Mutations in a nanobody designed against a putative Frankia transcriptional regulator

The target was a putative transcriptional regulator from Frankia, or possibly one domain of it.

Target sequence: MSRKNAHHHGEAASESDADSAAGVQRVRERLRAIRQLRGLTQQQVADRCGLTRTAVTDLESGRRRDISLGQALIIASALDVDLGRLLDPEPLDIVLARVQ

Starting nanobody, numbered sequentially along the chain: QVQLQESGGGLVQAGGSLRLSCTTSGLNLDFYALSWFRQAPGEEREFVGAISWNFGSTDYADSVKGRFTISRDNAKNTFYLQMNSLKTEDTAVYYCAARRLGGPGSGKRYEYWGQGTQVTVSS

In silico complex, binder last:
Amino acid sequence: MSRKNAHHHGEAASESDADSAAGVQRVRERLRAIRQLRGLTQQQVADRCGLTRTAVTDLESGRRRDISLGQALIIASALDVDLGRLLDPEPLDIVLARVQ
Amino acid sequence: QVQLQESGGGLVQAGGSLRLSCTTSGLNLDFYALSWFRQAPGEEREFVGAISWNFGSTDYADSVKGRFTISRDNAKNTFYLQMNSLKTEDTAVYYCAARRLGGPGSGKRYEYWGQGTQVTVSS
Repeated sequence: MSRKNAHHHGEAASESDADSAAGVQRVRERLRAIRQLRGLTQQQVADRCGLTRTAVTDLESGRRRDISLGQALIIASALDVDLGRLLDPEPLDIVLARVQ
Repeated sequence: QVQLQESGGGLVQAGGSLRLSCTTSGLNLDFYALSWFRQAPGEEREFVGAISWNFGSTDYADSVKGRFTISRDNAKNTFYLQMNSLKTEDTAVYYCAARRLGGPGSGKRYEYWGQGTQVTVSS
């Protein structure tokens, strides 16, 4: 007896894109806020990540739209936080209170 | 055991080209920047250029911009320094080095170094 599974369906791209954009914007805001909380310049974060300062500026401003999991781990480590703080859905002030 | 090994050095005439290789073992390169440094006799060691392995981002010293290019081969855990338009001032021992990315203290301090390869540019 053979089975065929259709695991994927077309999705409405505009709603999925909007949810993804909001999530990416949240991560970007946390990156900048945590960097500032740590007293780090964009150049200092760049040095820790092996990037130019302009590349960090692009990450914080949204010019770079995606990063891999490995890249996210390097960024979180450069900020001295768990990756989960960058992804935390709580309001920013609560997330910053949890960062030590 | 971490090892970095340079190869490809030699004698070349000014205006010529040479490609150096640095083969690595014992590192998860996704979390490292790999760099080239050089040192001429009686001089301090000088940064030449770097690549952040995971990001693919490169950076170069002003003295070599436009003449030198760093590239990588992920399958071989190897990165290269392509040196074009060589000048006698480029004569030095060239070293590859690796530094861990991320965390406090991961700035520009390099943890692992190769033994060096001599490049001599004759006029």

None of these binders was made or assayed, and all structures and binding effects are computed predictions.

The first trial introduced p.Asp30Val, p.Phe31Trp and p.Phe55Lys into the nanobody. In CDR1, Asp30 had grazed target Ile74 and Phe31 had rested against it, while Phe55 in CDR2 had lain on target Leu51, Gln71, Ile74 and Ile75. Predicted affinity decreased sharply, and the starting design remained the baseline. The variant could not be placed reliably, perhaps because a charged lysine suited that largely hydrophobic patch poorly.

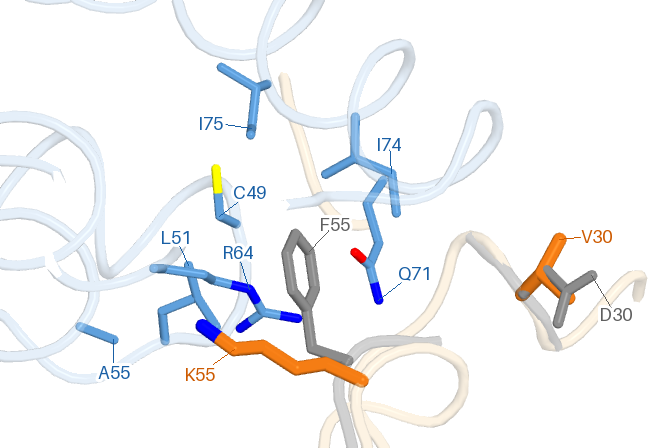
Mutations p.Phe55Lys and p.Asp30Val overlaid on the baseline pose near target Leu51, Gln71 and Ile74, with old side chains gray, new ones orange and target residues blue. In every panel, a dashed line is a polar contact in that particular model; the text counts only contacts that most of the models share.

Trial 2 combined p.Phe55Leu, on the same patch, with p.Arg99Leu in CDR3, where the arginine had hydrogen-bonded to the backbone of target Asp47. The variant was predicted to bind far worse and was dropped. No dependable pose emerged. Leucine offers less surface than phenylalanine and lacks arginine's hydrogen-bond donors, so either mutation could have been responsible.

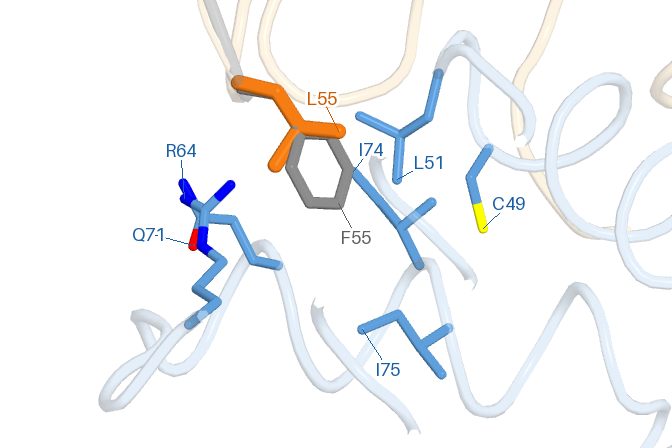
Mutation p.Phe55Leu overlaid on the baseline pose near target Leu51, Ile74 and Ile75.

Trial 3 paired p.Phe31Trp with p.Asn54Ser. Both original residues had touched target Ile74, and the backbone of Asn54 had bonded to target Gln71. The modelled interface improved, and this design became the baseline. Trp31 spread across target Leu73, Ile74 and Ser77, while Ser54 left Ile74 but kept the backbone bond. Nanobody Leu101 also gained contact with target Arg48. The larger indole ring plausibly covered more of the helix, although its effect was not isolated.

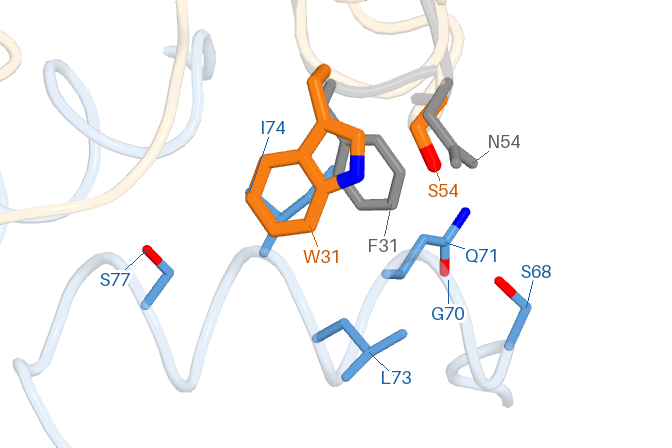
Mutations p.Asn54Ser and p.Phe31Trp beside target Gln71, Leu73, Ile74 and Ser77.

In trial 4, the mutations were p.Ser52Gly, p.Phe55Ser and p.Gly103Ser. Ser52 had sat against target Gly50 and bonded to the backbone of Cys49, Phe55 had covered the hydrophobic patch, and the Gly103 backbone had bonded to target Ser77. Predicted affinity decreased greatly, leaving the baseline unchanged. The binding mode was uncertain, but removing both a bonding hydroxyl and an aromatic ring probably deprived CDR2 of much of its hold.

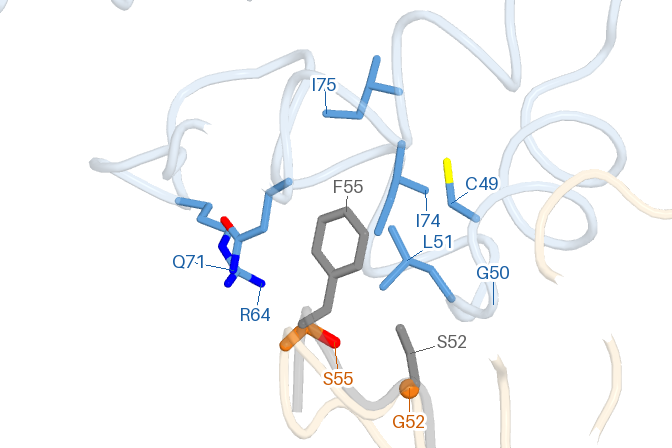
Mutations p.Phe55Ser and p.Ser52Gly overlaid on the baseline pose near target Cys49, Gly50, Leu51 and Ile74.

Trial 5 altered CDR3 through p.Arg99Gly, p.Gly102Pro and p.Gly103Glu. The original residues had hydrogen-bonded to target Asp47, Arg48 and Ser77, respectively, Gly102 doing so backbone to backbone. The modelled interface deteriorated severely, and the variant was discarded. It had no convincing pose. Proline may have distorted the loop, and glutamate may have been repelled by nearby target Asp80.

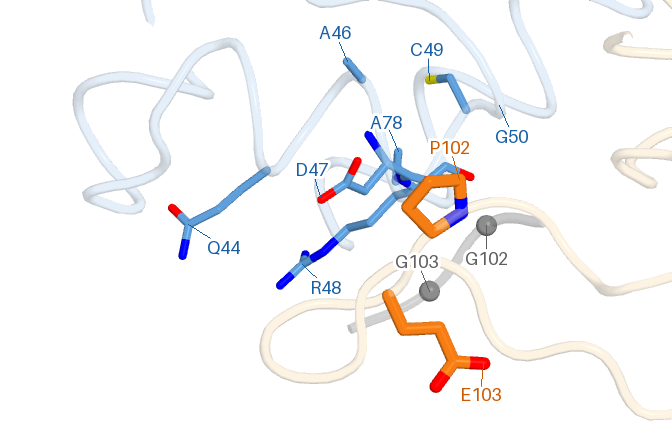
Mutations p.Gly102Pro and p.Gly103Glu overlaid on the baseline pose near target Asp47, Arg48 and Ala78.

Trial 6 comprised p.Ser57Leu, p.Leu101Phe and p.Gly102Tyr. Ser57 had only brushed target Leu51 and Ala55, whereas Leu101 had nestled against target Arg48, Cys49 and Gly50, next to the Gly102 backbone bond. This combination was predicted to bind much worse and was not kept. The model could not position it with confidence, possibly because adjacent aromatic rings crowded a loop lying close to the target's main chain.

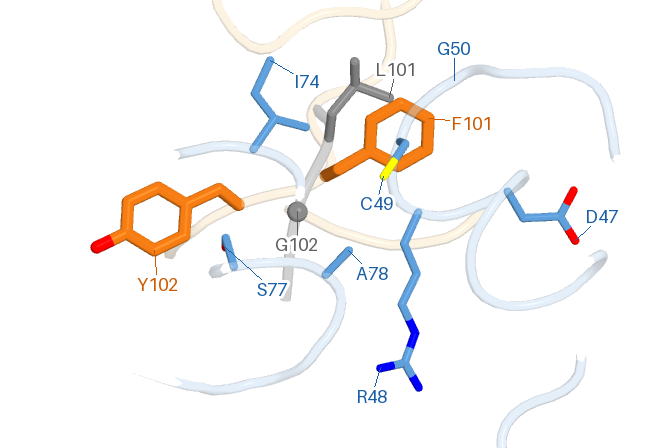
Mutations p.Leu101Phe and p.Gly102Tyr overlaid on the baseline pose near target Arg48, Cys49 and Gly50.

With p.Phe55Val and p.Gly103Tyr, trial 7 replaced the ring on target Leu51 and Ile75 and the glycine bonded to target Ser77. A large decrease in predicted affinity followed, so the baseline stood. No trustworthy complex formed. Valine was probably too short to span the patch, though tyrosine may also have contributed.

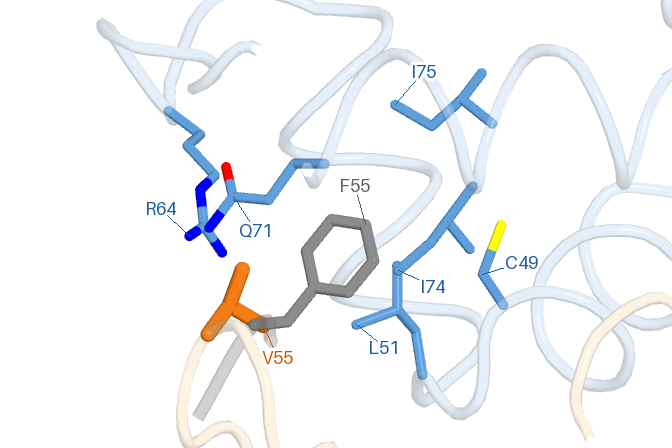
Mutation p.Phe55Val overlaid on the baseline pose near target Leu51, Ile74 and Ile75.

Trial 8 introduced p.Ala33Leu, p.Gly102Leu and p.Ser106Thr. Ala33 and Ser106 had made only glancing contact with target Gly50 and Arg48, respectively, and Gly102 had bonded to the Arg48 backbone. The modelled interface deteriorated markedly, and the mutations were set aside. The pose was unresolved. Every substitution added bulk, which may have been hardest to accommodate at position 102.

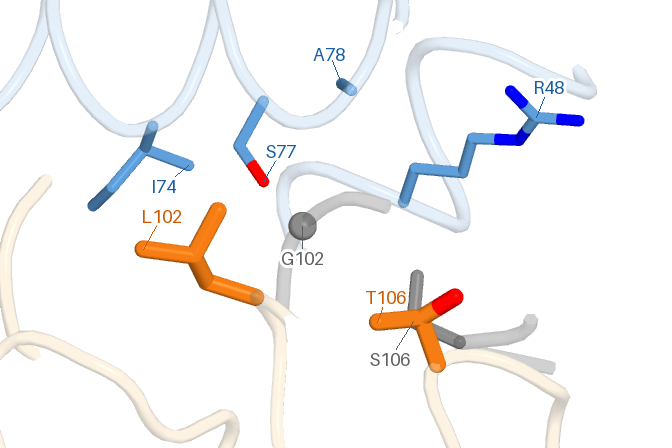
Mutations p.Gly102Leu and p.Ser106Thr overlaid on the baseline pose near target Arg48, Ser77 and Ala78.

In trial 9, p.Ser52Tyr and p.Gly102His replaced small residues bonded to the main chain of target Cys49 and Arg48, respectively. The nanobody was predicted to bind far worse, and the baseline was retained. No reliable pose was found, consistent with there being little room for rings at this end of the target helix.

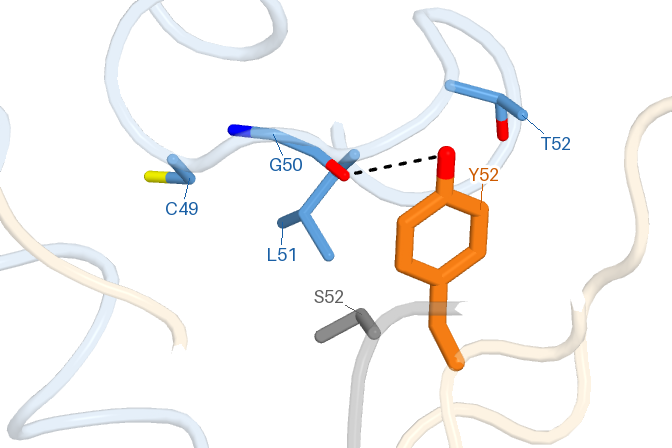
Mutation p.Ser52Tyr beside target Cys49, Gly50, Leu51 and Thr52.

Trial 10 brought together p.Phe55Ser, p.Arg99Ser and p.Pro104His. Phe55 had occupied the hydrophobic patch, Arg99 had reached the backbone of target Asp47, and Pro104 had leaned on target Asp80. Predicted affinity decreased steeply, and nothing was carried forward. The variant's placement was uncertain, but the short serines were unlikely to reproduce either the ring's packing or the arginine's reach.

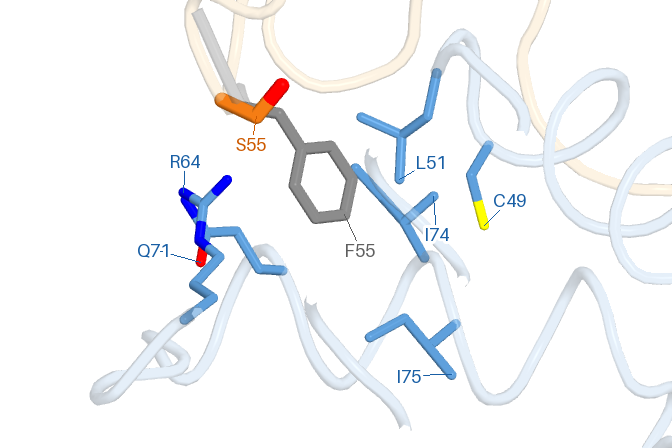
Mutation p.Phe55Ser overlaid on the baseline pose near target Leu51, Gln71 and Ile75.

Trial 11 consisted of p.Ser54Gly, p.Phe55Val and p.Gly102Glu. Ser54 and Phe55 had both met target Gln71, the latter as part of its patch, and Gly102 had bonded to target Arg48. The modelled interface deteriorated greatly, and the baseline was kept. No credible pose remained. Both Phe55 and Gly102 had been lost, as one or the other had in each earlier setback, suggesting that these positions tolerated little change.

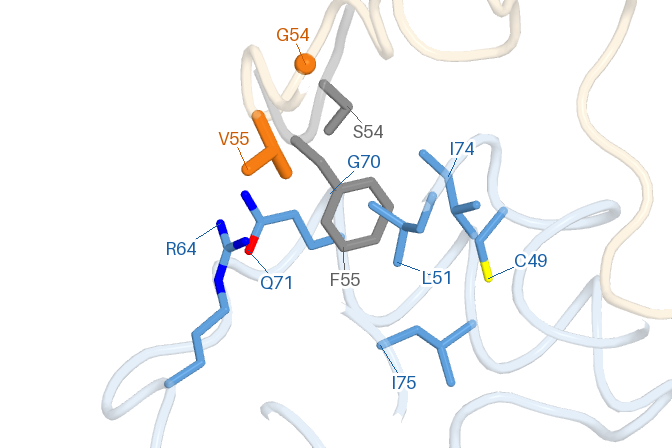
Mutations p.Phe55Val and p.Ser54Gly overlaid on the baseline pose near target Leu51, Gln71 and Ile74.

Trial 12 applied p.Ser57Ile, p.Gly103Lys and p.Pro104Ser. Ser57 had skimmed target Leu51 and Ala55, Gly103 had bonded to target Ser77, and Pro104 had touched target Asp80. Predicted affinity increased substantially, making this the new baseline. Ile57 packed against Leu51 and Ala55. Lys103 preserved the backbone bonding to Ser77 and lay against Asp80, forming a salt bridge, while Ser104 made no lasting contact. Elsewhere in the nanobody, Ser106 gained a hydrogen bond to target Arg48, and Ser52 shifted its bond from the backbone of target Cys49 to that of Gly50. Added hydrophobic burial and charge pairing probably both helped.

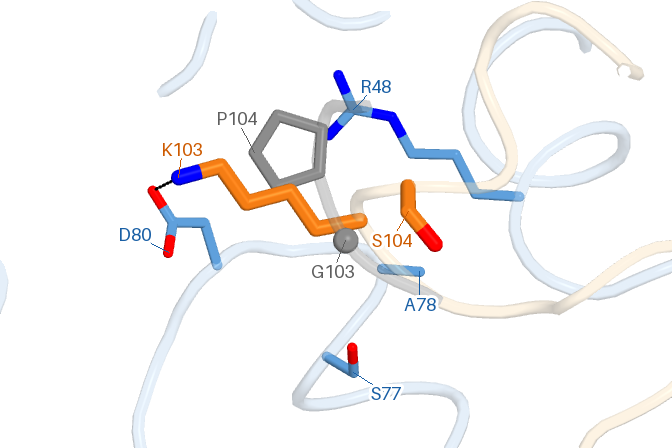
Mutations p.Gly103Lys and p.Pro104Ser beside target Ser77, Ala78 and Asp80.

Trial 13 combined p.Ser52Ile, p.Leu101Pro and p.Lys108Ser. Ser52 had bonded to target Gly50, Leu101 had lain along target Arg48 to Gly50, and Lys108 had formed a salt bridge with target Asp47. The result was predicted to bind much worse and was abandoned. It could not be docked with confidence. Loss of the hydroxyl, the leucine's fit or the charge pair could each have mattered.

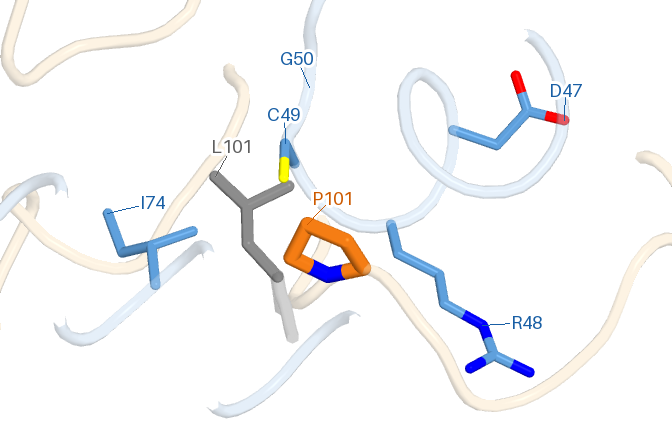
Mutation p.Leu101Pro overlaid on the baseline pose near target Arg48, Cys49 and Gly50.

In trial 14, p.Ile57Leu changed the residue resting on target Leu51 and Ala55, and p.Ser106Thr changed the one bonded to target Arg48. Predicted affinity decreased, so the baseline held. Leu57 reached Leu51 but not Ala55, and Thr106 had no persistent contact. Nanobody Ser52 also lost its bond to target Gly50, and Lys108 its packing on target Asp47. Side-chain branching thus appeared to matter at one or both positions, even with the chemistry conserved.

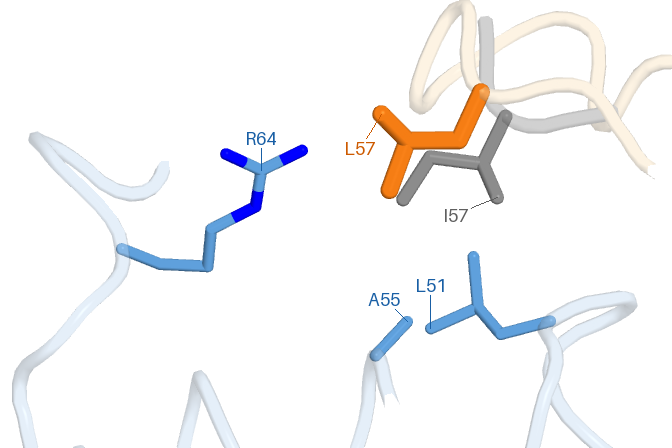
Mutation p.Ile57Leu beside target Leu51, Ala55 and Arg64.

Trial 15 introduced p.Trp31Phe, p.Ser54Leu and p.Lys103Ile. Trp31 had covered target Leu73, Ile74 and Ser77, Ser54 had bonded to target Gln71, and Lys103 had engaged target Ser77 and Asp80. The modelled interface deteriorated, and the variant was not adopted. Phe31 only grazed Ile74, and nanobody Ile57 lost target Ala55. Ile103 kept the Ser77 bonding and Asp80 packing but could not form the salt bridge. Leu54 retained its backbone bond and added packing on target Gly70, Gln71 and Ile74, apparently too little to offset the losses.

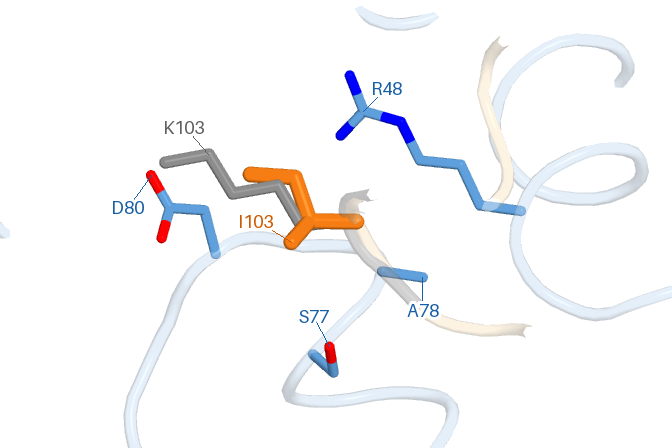
Mutation p.Lys103Ile beside target Ser77, Ala78 and Asp80.

Trial 16 comprised p.Ser54Asn, p.Leu101Arg and p.Gly105Trp. Ser54 had bonded to target Gln71, Leu101 had rested on target Arg48, Cys49 and Gly50, and Gly105 had lightly touched target Asp47 and Arg48. The variant was predicted to bind far worse and was discarded. No dependable pose was obtained. Since the starting design had accommodated Asn54, the likelier causes were the positive charge beside target Arg48 or the bulk of tryptophan.

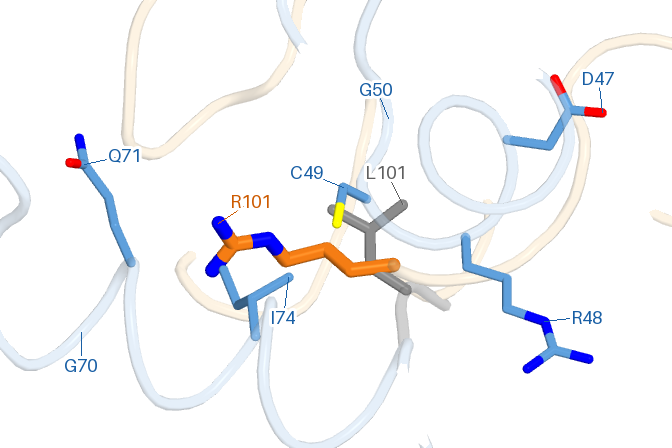
Mutation p.Leu101Arg overlaid on the baseline pose near target Arg48, Cys49 and Gly50.

The best design came from trial 12 and carried p.Phe31Trp, p.Asn54Ser, p.Ser57Ile, p.Gly103Lys and p.Pro104Ser. It was predicted to bind far better than the starting nanobody, although its modelled interface was only moderately certain.

Final sequence: QVQLQESGGGLVQAGGSLRLSCTTSGLNLDWYALSWFRQAPGEEREFVGAISWSFGITDYADSVKGRFTISRDNAKNTFYLQMNSLKTEDTAVYYCAARRLGKSGSGKRYEYWGQGTQVTVSS

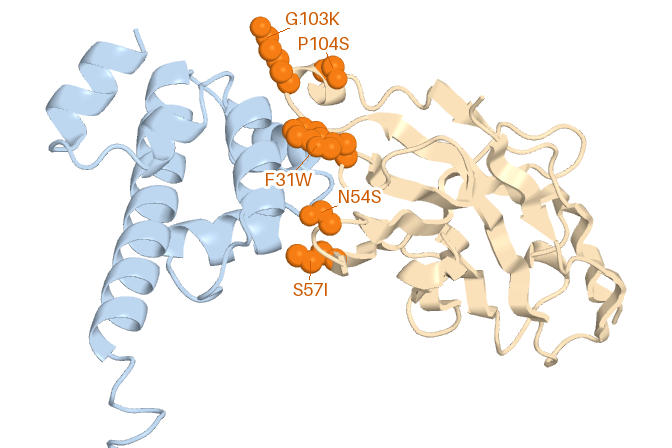
The final complex, with the target pale blue, the nanobody pale orange and side chains differing from the start as orange spheres.

Because mutations were always made together, preferences at single positions remained inferences. On the target's hydrophobic surface, the predictions favored nanobody Phe55 over Leu51, Ile74 and Ile75, a broad tryptophan at position 31 against Leu73 and Ile74, and a branched isoleucine at 57 against Leu51 and Ala55. Along target Asp47 to Gly50, they favored a close fit from nanobody Leu101 and Gly102, with hydrogen bonds from Arg99 and the small serines at 52 and 106. Lysines at 103 and 108 complemented target Asp80 and Asp47, while position 54 bonded through its backbone and accepted several side chains. The predictions argued against smaller or charged replacements for Phe55, any side chain at 102, exchanges of Ser52, Arg99 or Leu101, and loss of the positive charges facing the target's aspartates.